Changing a nanobody against HepA, one residue at a time

The target was the heterocyst differentiation ATP-binding protein HepA from Rhodobacterales, possibly a single domain of it.

Target sequence: MTEPDLRARLTLLPQRTALVAGSIRKNLALSRDDLDDTEAWAALQAAALDGVIRAKGGLDAPLGEAGAGLSGGEARRLALARALLRRPRVLLLDEPTEGLDPVTAARALHGIRAYLPDAAILTTSHRSAELGWADRVILLT

Starting nanobody (VHH), numbered sequentially along the chain: EVQLVESGGGVVQPGGSLRLSCVASRIIFSDSFYAWYRQTPGNQRDWLATIFSSGYTRYADSVKGRFTVSRDNAKNTVYLQMNSLRPEDTALYYCRDTIIDYWGQGTLVTVSS

The two are predicted to dock like this:
Amino acid sequence: MTEPDLRARLTLLPQRTALVAGSIRKNLALSRDDLDDTEAWAALQAAALDGVIRAKGGLDAPLGEAGAGLSGGEARRLALARALLRRPRVLLLDEPTEGLDPVTAARALHGIRAYLPDAAILTTSHRSAELGWADRVILLT
Amino acid sequence: EVQLVESGGGVVQPGGSLRLSCVASRIIFSDSFYAWYRQTPGNQRDWLATIFSSGYTRYADSVKGRFTVSRDNAKNTVYLQMNSLRPEDTALYYCRDTIIDYWGQGTLVTVSS
């Protein structure tokens, strides 16, 4: 596998993410046309969001414009679940645990690796949990 | 205290099968998701398979088609069915509770003719 091959299969999760009005299911389905409920719930669990979504009424729970109805951290984890469903070979994450409590952050980091076992994962981070989770750390000045 | 106890390891010939078990002592087993890993001496643990609470499974390419992960919530048990075993599958096999990041002690699988 060469670097050019890796560039062809990239997914970026930026710090600010776009969600659409409709439902949790609609937002997750943006990643794929034929979304199975068991995989949708697995992606939500990998993003440490499955409990929140069940409490809101499940995959068909309504979602307002720009993710209204979720906190900022919850909206970002929904976008993370959507990114996981694309099954990228390379995943780029910009501060993926910002704003999360330590337990939720750890669950999401472990879930990402478990969902994308063969993917290369590159993160930007200032948090100790993300640094401890990484296989390698590169300091940029 | 949380415990994960792997069992079912042993010695098997190439082409053979084994079924590993991982028994969890947690009362909320059904809400967690579990993964299997393996490790050879001097190397990091390699991810093999994950099973989510929804029943969805993911596999490493190296074991896809040969290994099957399953769970029995009534017995608080996760299984790894390993078929068509090869000498390179020889390793210490671990079960992991991914929610709390807790690892079992491991069970040894040796594939040797």
């Amino acid at each position: 596998m060469t670097e050019p091959d890796l560039r062809a299969r990239l997914t970026l999760l930026p710090q600010r993410t776009a969600l659409v009005a409709g439902s949790i299911r609609k937002n997750l389905a943006l990643s794929r046309d034929d979304l199975d409920d068991t995989e949708a719930w697995a992606a939500l669990q990998a993003a440490a969001l499955d409990g929140v979504i069940r409490a809101k009424g499940g995959l068909d729970a309504p979602l307002g414009e720009a993710g209204a109805g979720l906190s900022g951290g919850e909206a970002r984890r929904l976008a993370l679940a959507r990114a996981l469903l694309r099954r990228p070979r390379v995943l780029l994450l910009d501060e993926p645990t910002e704003g999360l409590d330590p337990v939720t952050a750890a669950r999401a980091l472990h879930g990402i690796r478990a969902y994308l076992p063969d993917a290369a994962i590159l993160t930007t981070s200032h948090r100790s949990a993300e640094l401890g989770w990484a296989d390698r750390v590169i300091l940029l000045t | 205290e949380v415990q994960l106890v792997e069992s079912g390891g042993g010695v098997v010939q190439p082409g053979g099968s084994l079924r590993l078990s991982c028994v969890a002592s947690r009362i909320i087993f059904s809400d967690s998701f579990y993964a299997w890993y393996r490790q050879t001496p001097g190397n990091q643990r390699d991810w093999l398979a994950t099973i989510f609470s929804s029943g969805y499974t993911r596999y490493a390419d190296s074991v896809k088609g040969r290994f099957t992960v399953s769970r029995d919530n009534a017995k608080n048990t996760v299984y790894l069915q390993m078929n068509s075993l090869r000498p390179e599958d020889t390793a210490l096999y671990y079960c992991r509770d991914t929610i709390i990041d807790y690892w079992g002690q491991g069970t040894l699988v040796t594939v040797s003719s």

Every structure and every effect on binding described here came from computation, not from an experiment.

The first design carried I99T, in the nanobody's CDR3, and ranked higher than the start. Isoleucine had rested against target R107, and threonine did the same. A smaller, more polar side chain may have suited that charged neighbor, though the contacts showed no difference. This became the working design.

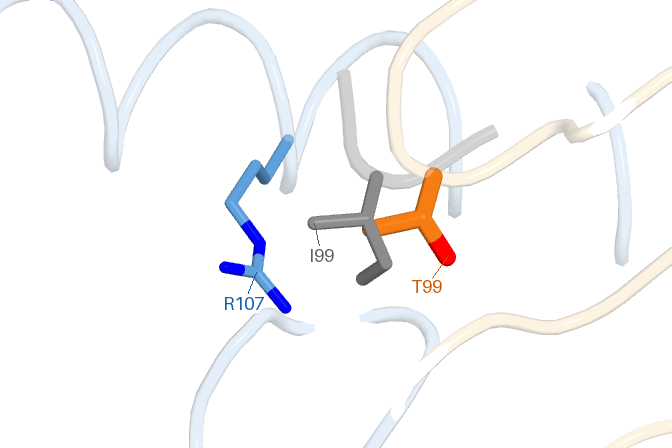
I99T beside target R107, with the old side chain in gray, the new one in orange and target residues in blue. Here and below, any dashes link polar atoms that lie close in one sampled model; the text follows the consensus of the predictions, so the two can differ.

With D101Y, also in CDR3, predicted affinity decreased. Aspartate and tyrosine both lay against target H110, so the aromatic ring found no additional partner. Its bulk may have been awkward there, and D101 stayed.

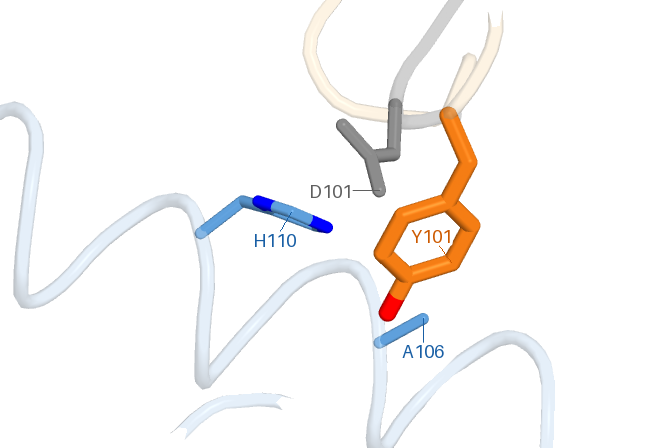
D101Y near target A106 and H110, with the old binder laid onto the new pose.

The CDR2 change Y56V was expected to give a stronger binder. Tyrosine had touched target T38, E39, A42 and Y115 and hydrogen-bonded to E39 and R87. Valine kept only the packing on T38, E39 and A42, but its neighbors gained: binder R58 formed a salt bridge with target E39 and met P117, while binder F52 reached target A114. Removing the large ring probably let these residues settle closer, outweighing the lost hydrogen bonds. Y56V joined I99T in the working design.

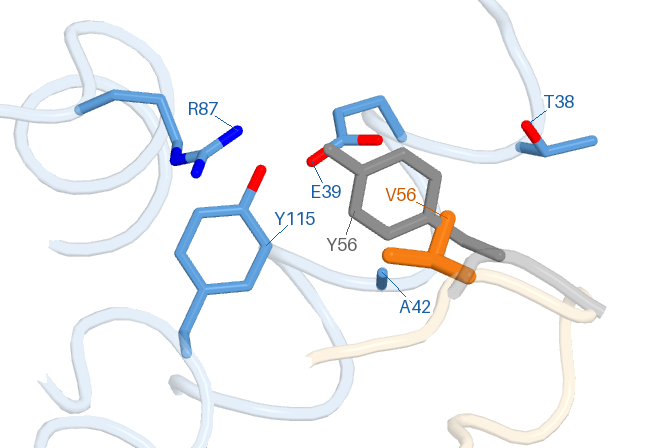
Y56V among target T38, E39, A42, R87 and Y115.

F52I, in the same loop, ranked far lower. The phenylalanine had sat among target A42, Q45, A46, A114 and Y115, a largely nonpolar patch formed by helical residues. The isoleucine design could not be placed reliably on the target, so its contacts were unknown. A shorter, branched side chain plausibly could not cover the same surface as the flat ring.

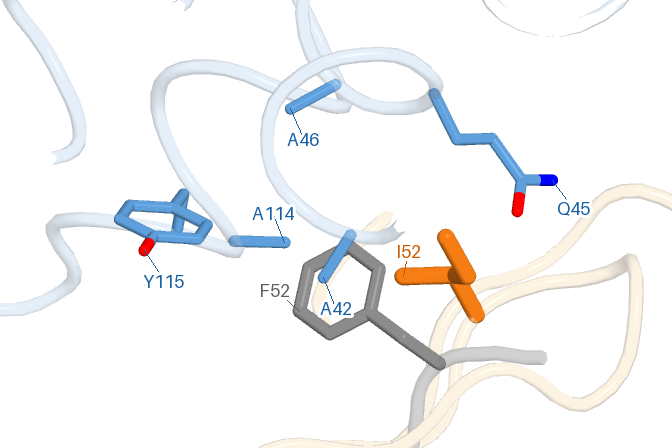
F52I with target A42, Q45, A46, A114 and Y115.

After D101N in CDR3, predicted affinity was about the same. Asparagine, close to aspartate in size but neutral, kept the contact with target H110. This suggested that the negative charge mattered little, and that tyrosine's earlier cost had come from its size or shape. The working design retained D101.

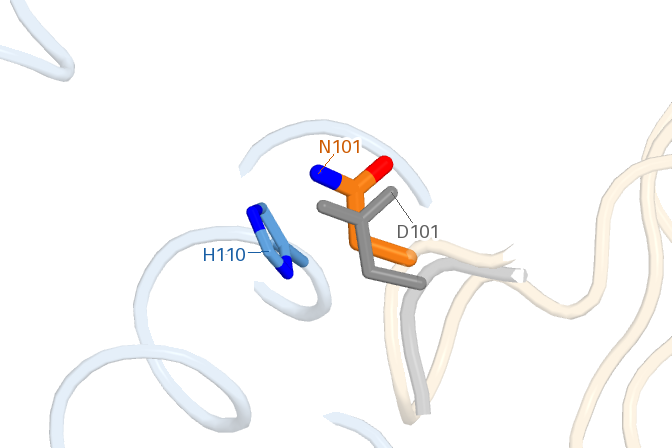
D101N next to target H110.

The design with S54Q, in CDR2, was expected to be a weaker binder. Serine had nestled against target T38 and hydrogen-bonded to its backbone. Glutamine touched target T38 and W41 but lacked that bond, perhaps because its polar end sat too far out. Binder F33 also picked up a contact with target G111, yet the added packing apparently did not cover the loss.

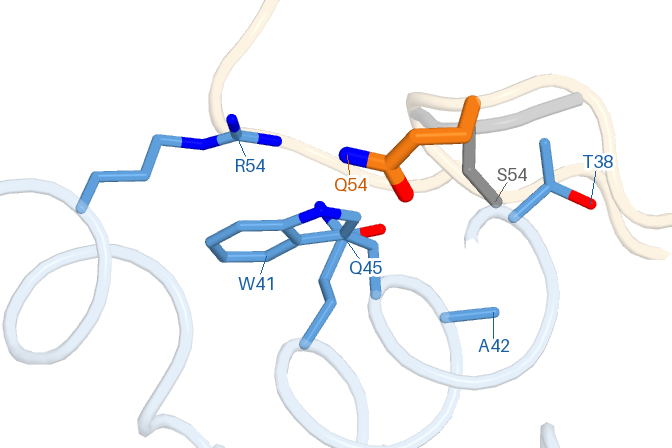
S54Q with target T38, W41, A42, Q45 and R54.

S54L sharply decreased predicted affinity. Leucine leaned on target W41 and gave up both the packing and the hydrogen bond at target T38. A hydrocarbon side chain cannot replace serine's hydroxyl, and leaving T38 altogether may explain why it fared worse than glutamine. S54 was kept.

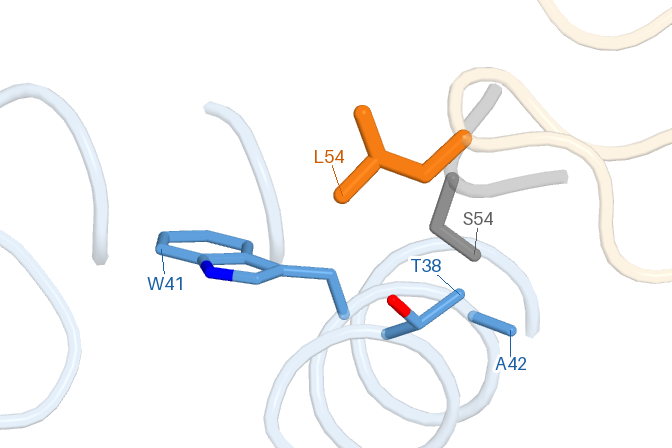
S54L near target T38, W41 and A42.

Another CDR2 change, T50I, ranked far below the working design. Threonine had only grazed target A114, whereas isoleucine packed against it, and binder F33 gained a contact with target G111. These added contacts did not explain the drop, and T50 remained.

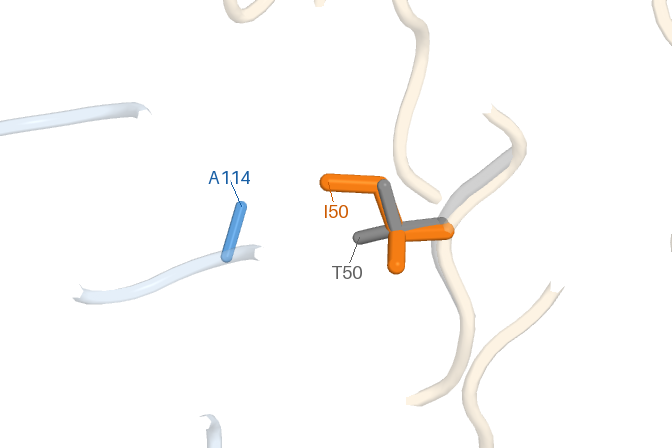
T50I beside target A114.

F52K was expected to make a much weaker binder. Where phenylalanine had covered the patch around target A42, A114 and Y115, the lysine design yielded no trustworthy bound structure. Burying a charge on a mostly nonpolar surface is generally costly, which may have added to the loss of the ring.

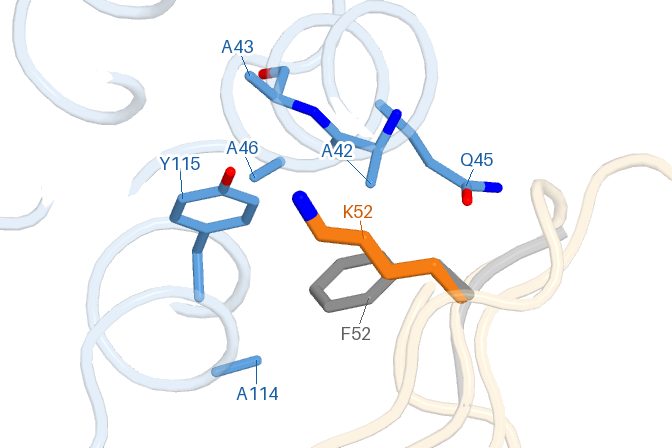
F52K laid onto the earlier design's pose, with target A42, A43, Q45, A46, A114 and Y115.

S53A, in CDR2, left the ranking essentially unchanged. Serine had hydrogen-bonded to target Q45 through both its side chain and its backbone, and alanine kept only the backbone bond. The hydroxyl therefore seemed dispensable here, in contrast to that of binder S54 next door. The change was not carried forward.

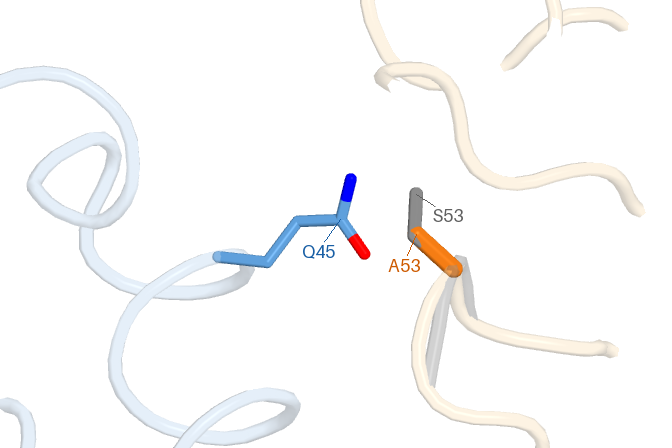
S53A next to target Q45.

In CDR1, F33M ranked about level with the working design. Phenylalanine at this stage contacted target Q45 and A114. Methionine contacted Q45 and G111 instead, and binder F52 lost its contact with Q45. A flexible nonpolar chain appeared to be an adequate substitute for this ring, but F33 stayed in the working design.

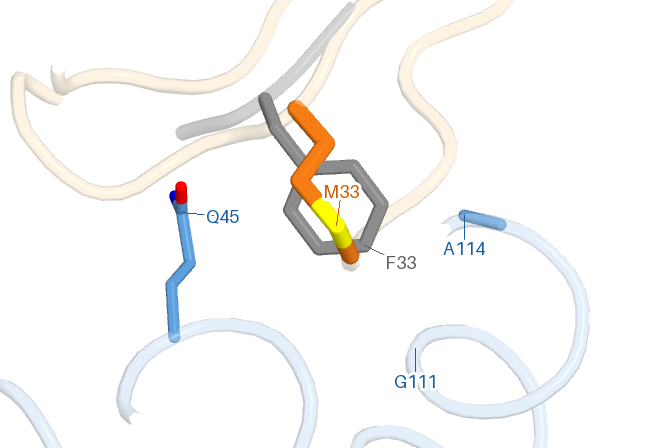
F33M with target Q45, G111 and A114.

When the change was F33S, predicted affinity decreased greatly. Serine hardly reached target Q45 and no longer met A114, although binder T50 now packed on that alanine. Set beside the methionine result, this suggested that position 33 needed some nonpolar bulk, which a small polar residue could not supply.

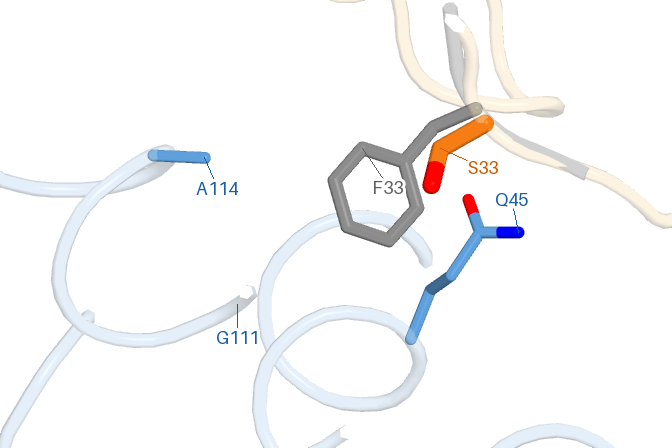
F33S with target Q45, G111 and A114.

Back in CDR2, S54R ranked far lower than the working design. No dependable placement on the target emerged, so no new contacts could be read. Arginine is long and charged, and like glutamine and leucine it probably could not reproduce serine's close hydrogen bond to the backbone of target T38. Binder S54 again stayed.

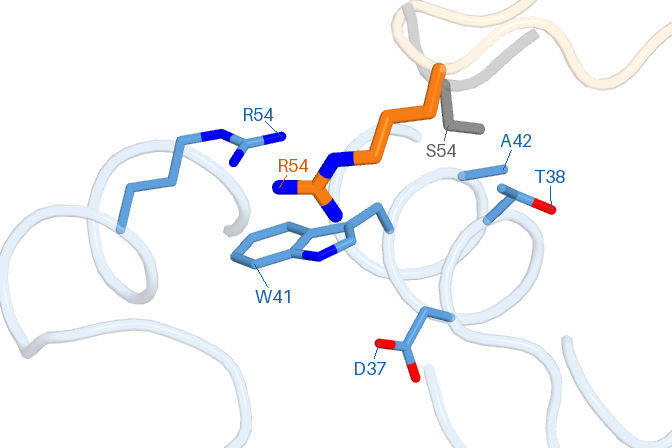
Binder S54R laid onto the earlier design's pose, with target D37, T38, W41, A42 and the target's own R54.

With F33I, in CDR1, predicted affinity increased. Isoleucine touched target Q45 and A114, just as phenylalanine had, and the differences lay elsewhere. Binder T98 and T99 gained backbone hydrogen bonds to target H110, binder D61 was no longer near the like-charged target D118, and binder F52 lost its contact with target Q45. The more compact side chain may have let the nanobody seat itself more favorably while preserving the local packing. The working design now carried F33I/Y56V/I99T.

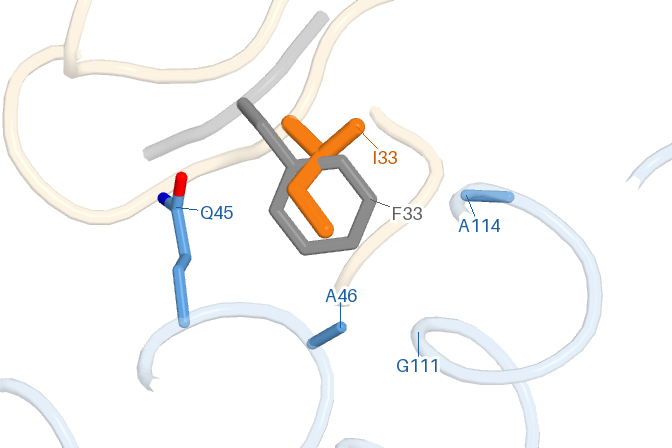
F33I among target Q45, A46, G111 and A114.

The design with F52M was expected to be a far weaker binder. Phenylalanine had packed on target A42, A114 and Y115, and methionine traded A114 for A46. Binder R58 also lost its packing on target Y115, and binder T99 its backbone bond to target H110. Nonpolar character alone seemed insufficient, and the rigid ring may have helped hold the wider interface in place.

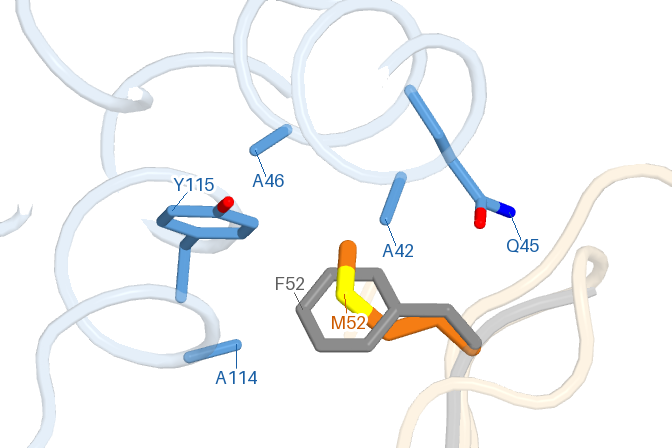
F52M with target A42, Q45, A46, A114 and Y115.

F52L brought a large decrease in predicted affinity. No reliable complex was obtained to compare with the ring's contacts on target A42, A114 and Y115. With isoleucine, lysine, methionine and leucine all far behind, the likeliest reading was that this patch favored an aromatic shape.

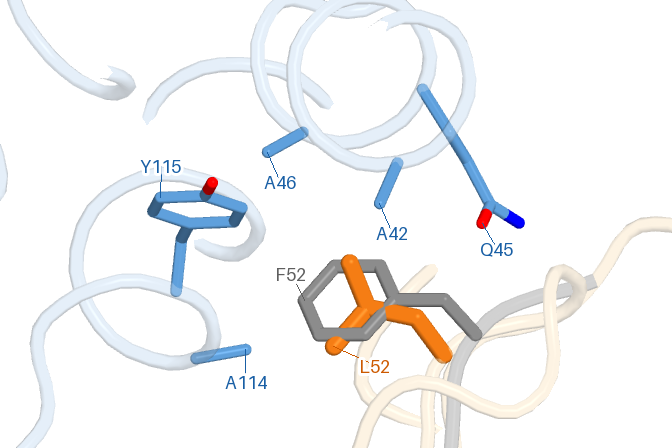
F52L with target A42, Q45, A46, A114 and Y115.

The design carrying I33P, in CDR1, ranked much lower. Isoleucine had lain against target Q45 and A114, but with proline the binding arrangement was too uncertain to interpret. Proline restricts the backbone and lacks an amide hydrogen, so it may have distorted this stretch of the nanobody. I33 was retained.

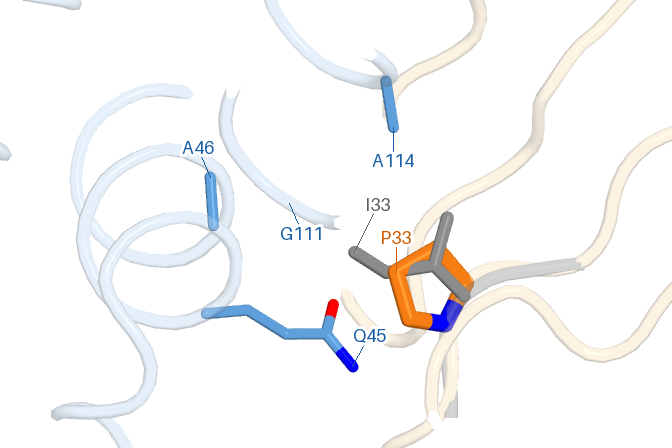
I33P laid onto the earlier design's pose, with target Q45, A46, G111 and A114.

The best design overall was F33I/Y56V/I99T. It ranked far higher than the start, and its interface was predicted with confidence.

Final sequence: EVQLVESGGGVVQPGGSLRLSCVASRIIFSDSIYAWYRQTPGNQRDWLATIFSSGVTRYADSVKGRFTVSRDNAKNTVYLQMNSLRPEDTALYYCRDTTIDYWGQGTLVTVSS

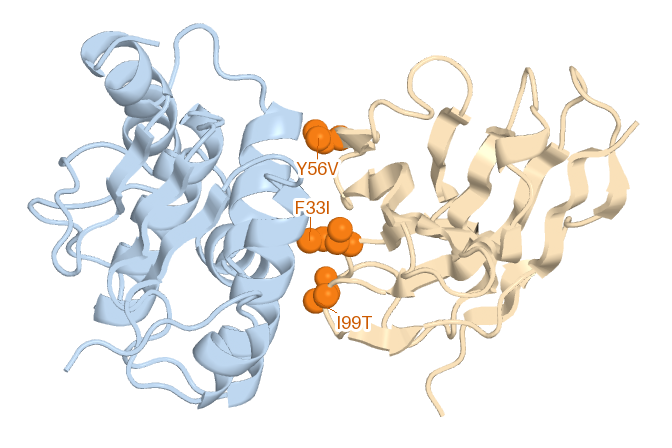
The whole final complex, with the target in pale blue, the binder in pale orange and the side chains that differ from the start as orange spheres.

The predictions favored an interface built around the binder's CDR2: phenylalanine at 52 against target A42, A114 and Y115, serine at 54 bonded to the backbone of target T38, and valine over tyrosine at 56, with binder R58 paired to target E39. Binder position 33 did best with a compact nonpolar isoleucine on target Q45 and A114, while the backbones of binder D31 and S53 bonded to Q45. In CDR3, threonine was preferred to isoleucine at 99 beside target R107, and the loop's backbone held target H110. Alanine at binder position 53 and asparagine at 101 were tolerated. The predictions disfavored every nonaromatic residue tried at 52, larger side chains at 54, serine or proline at 33, isoleucine at 50 and tyrosine at 101.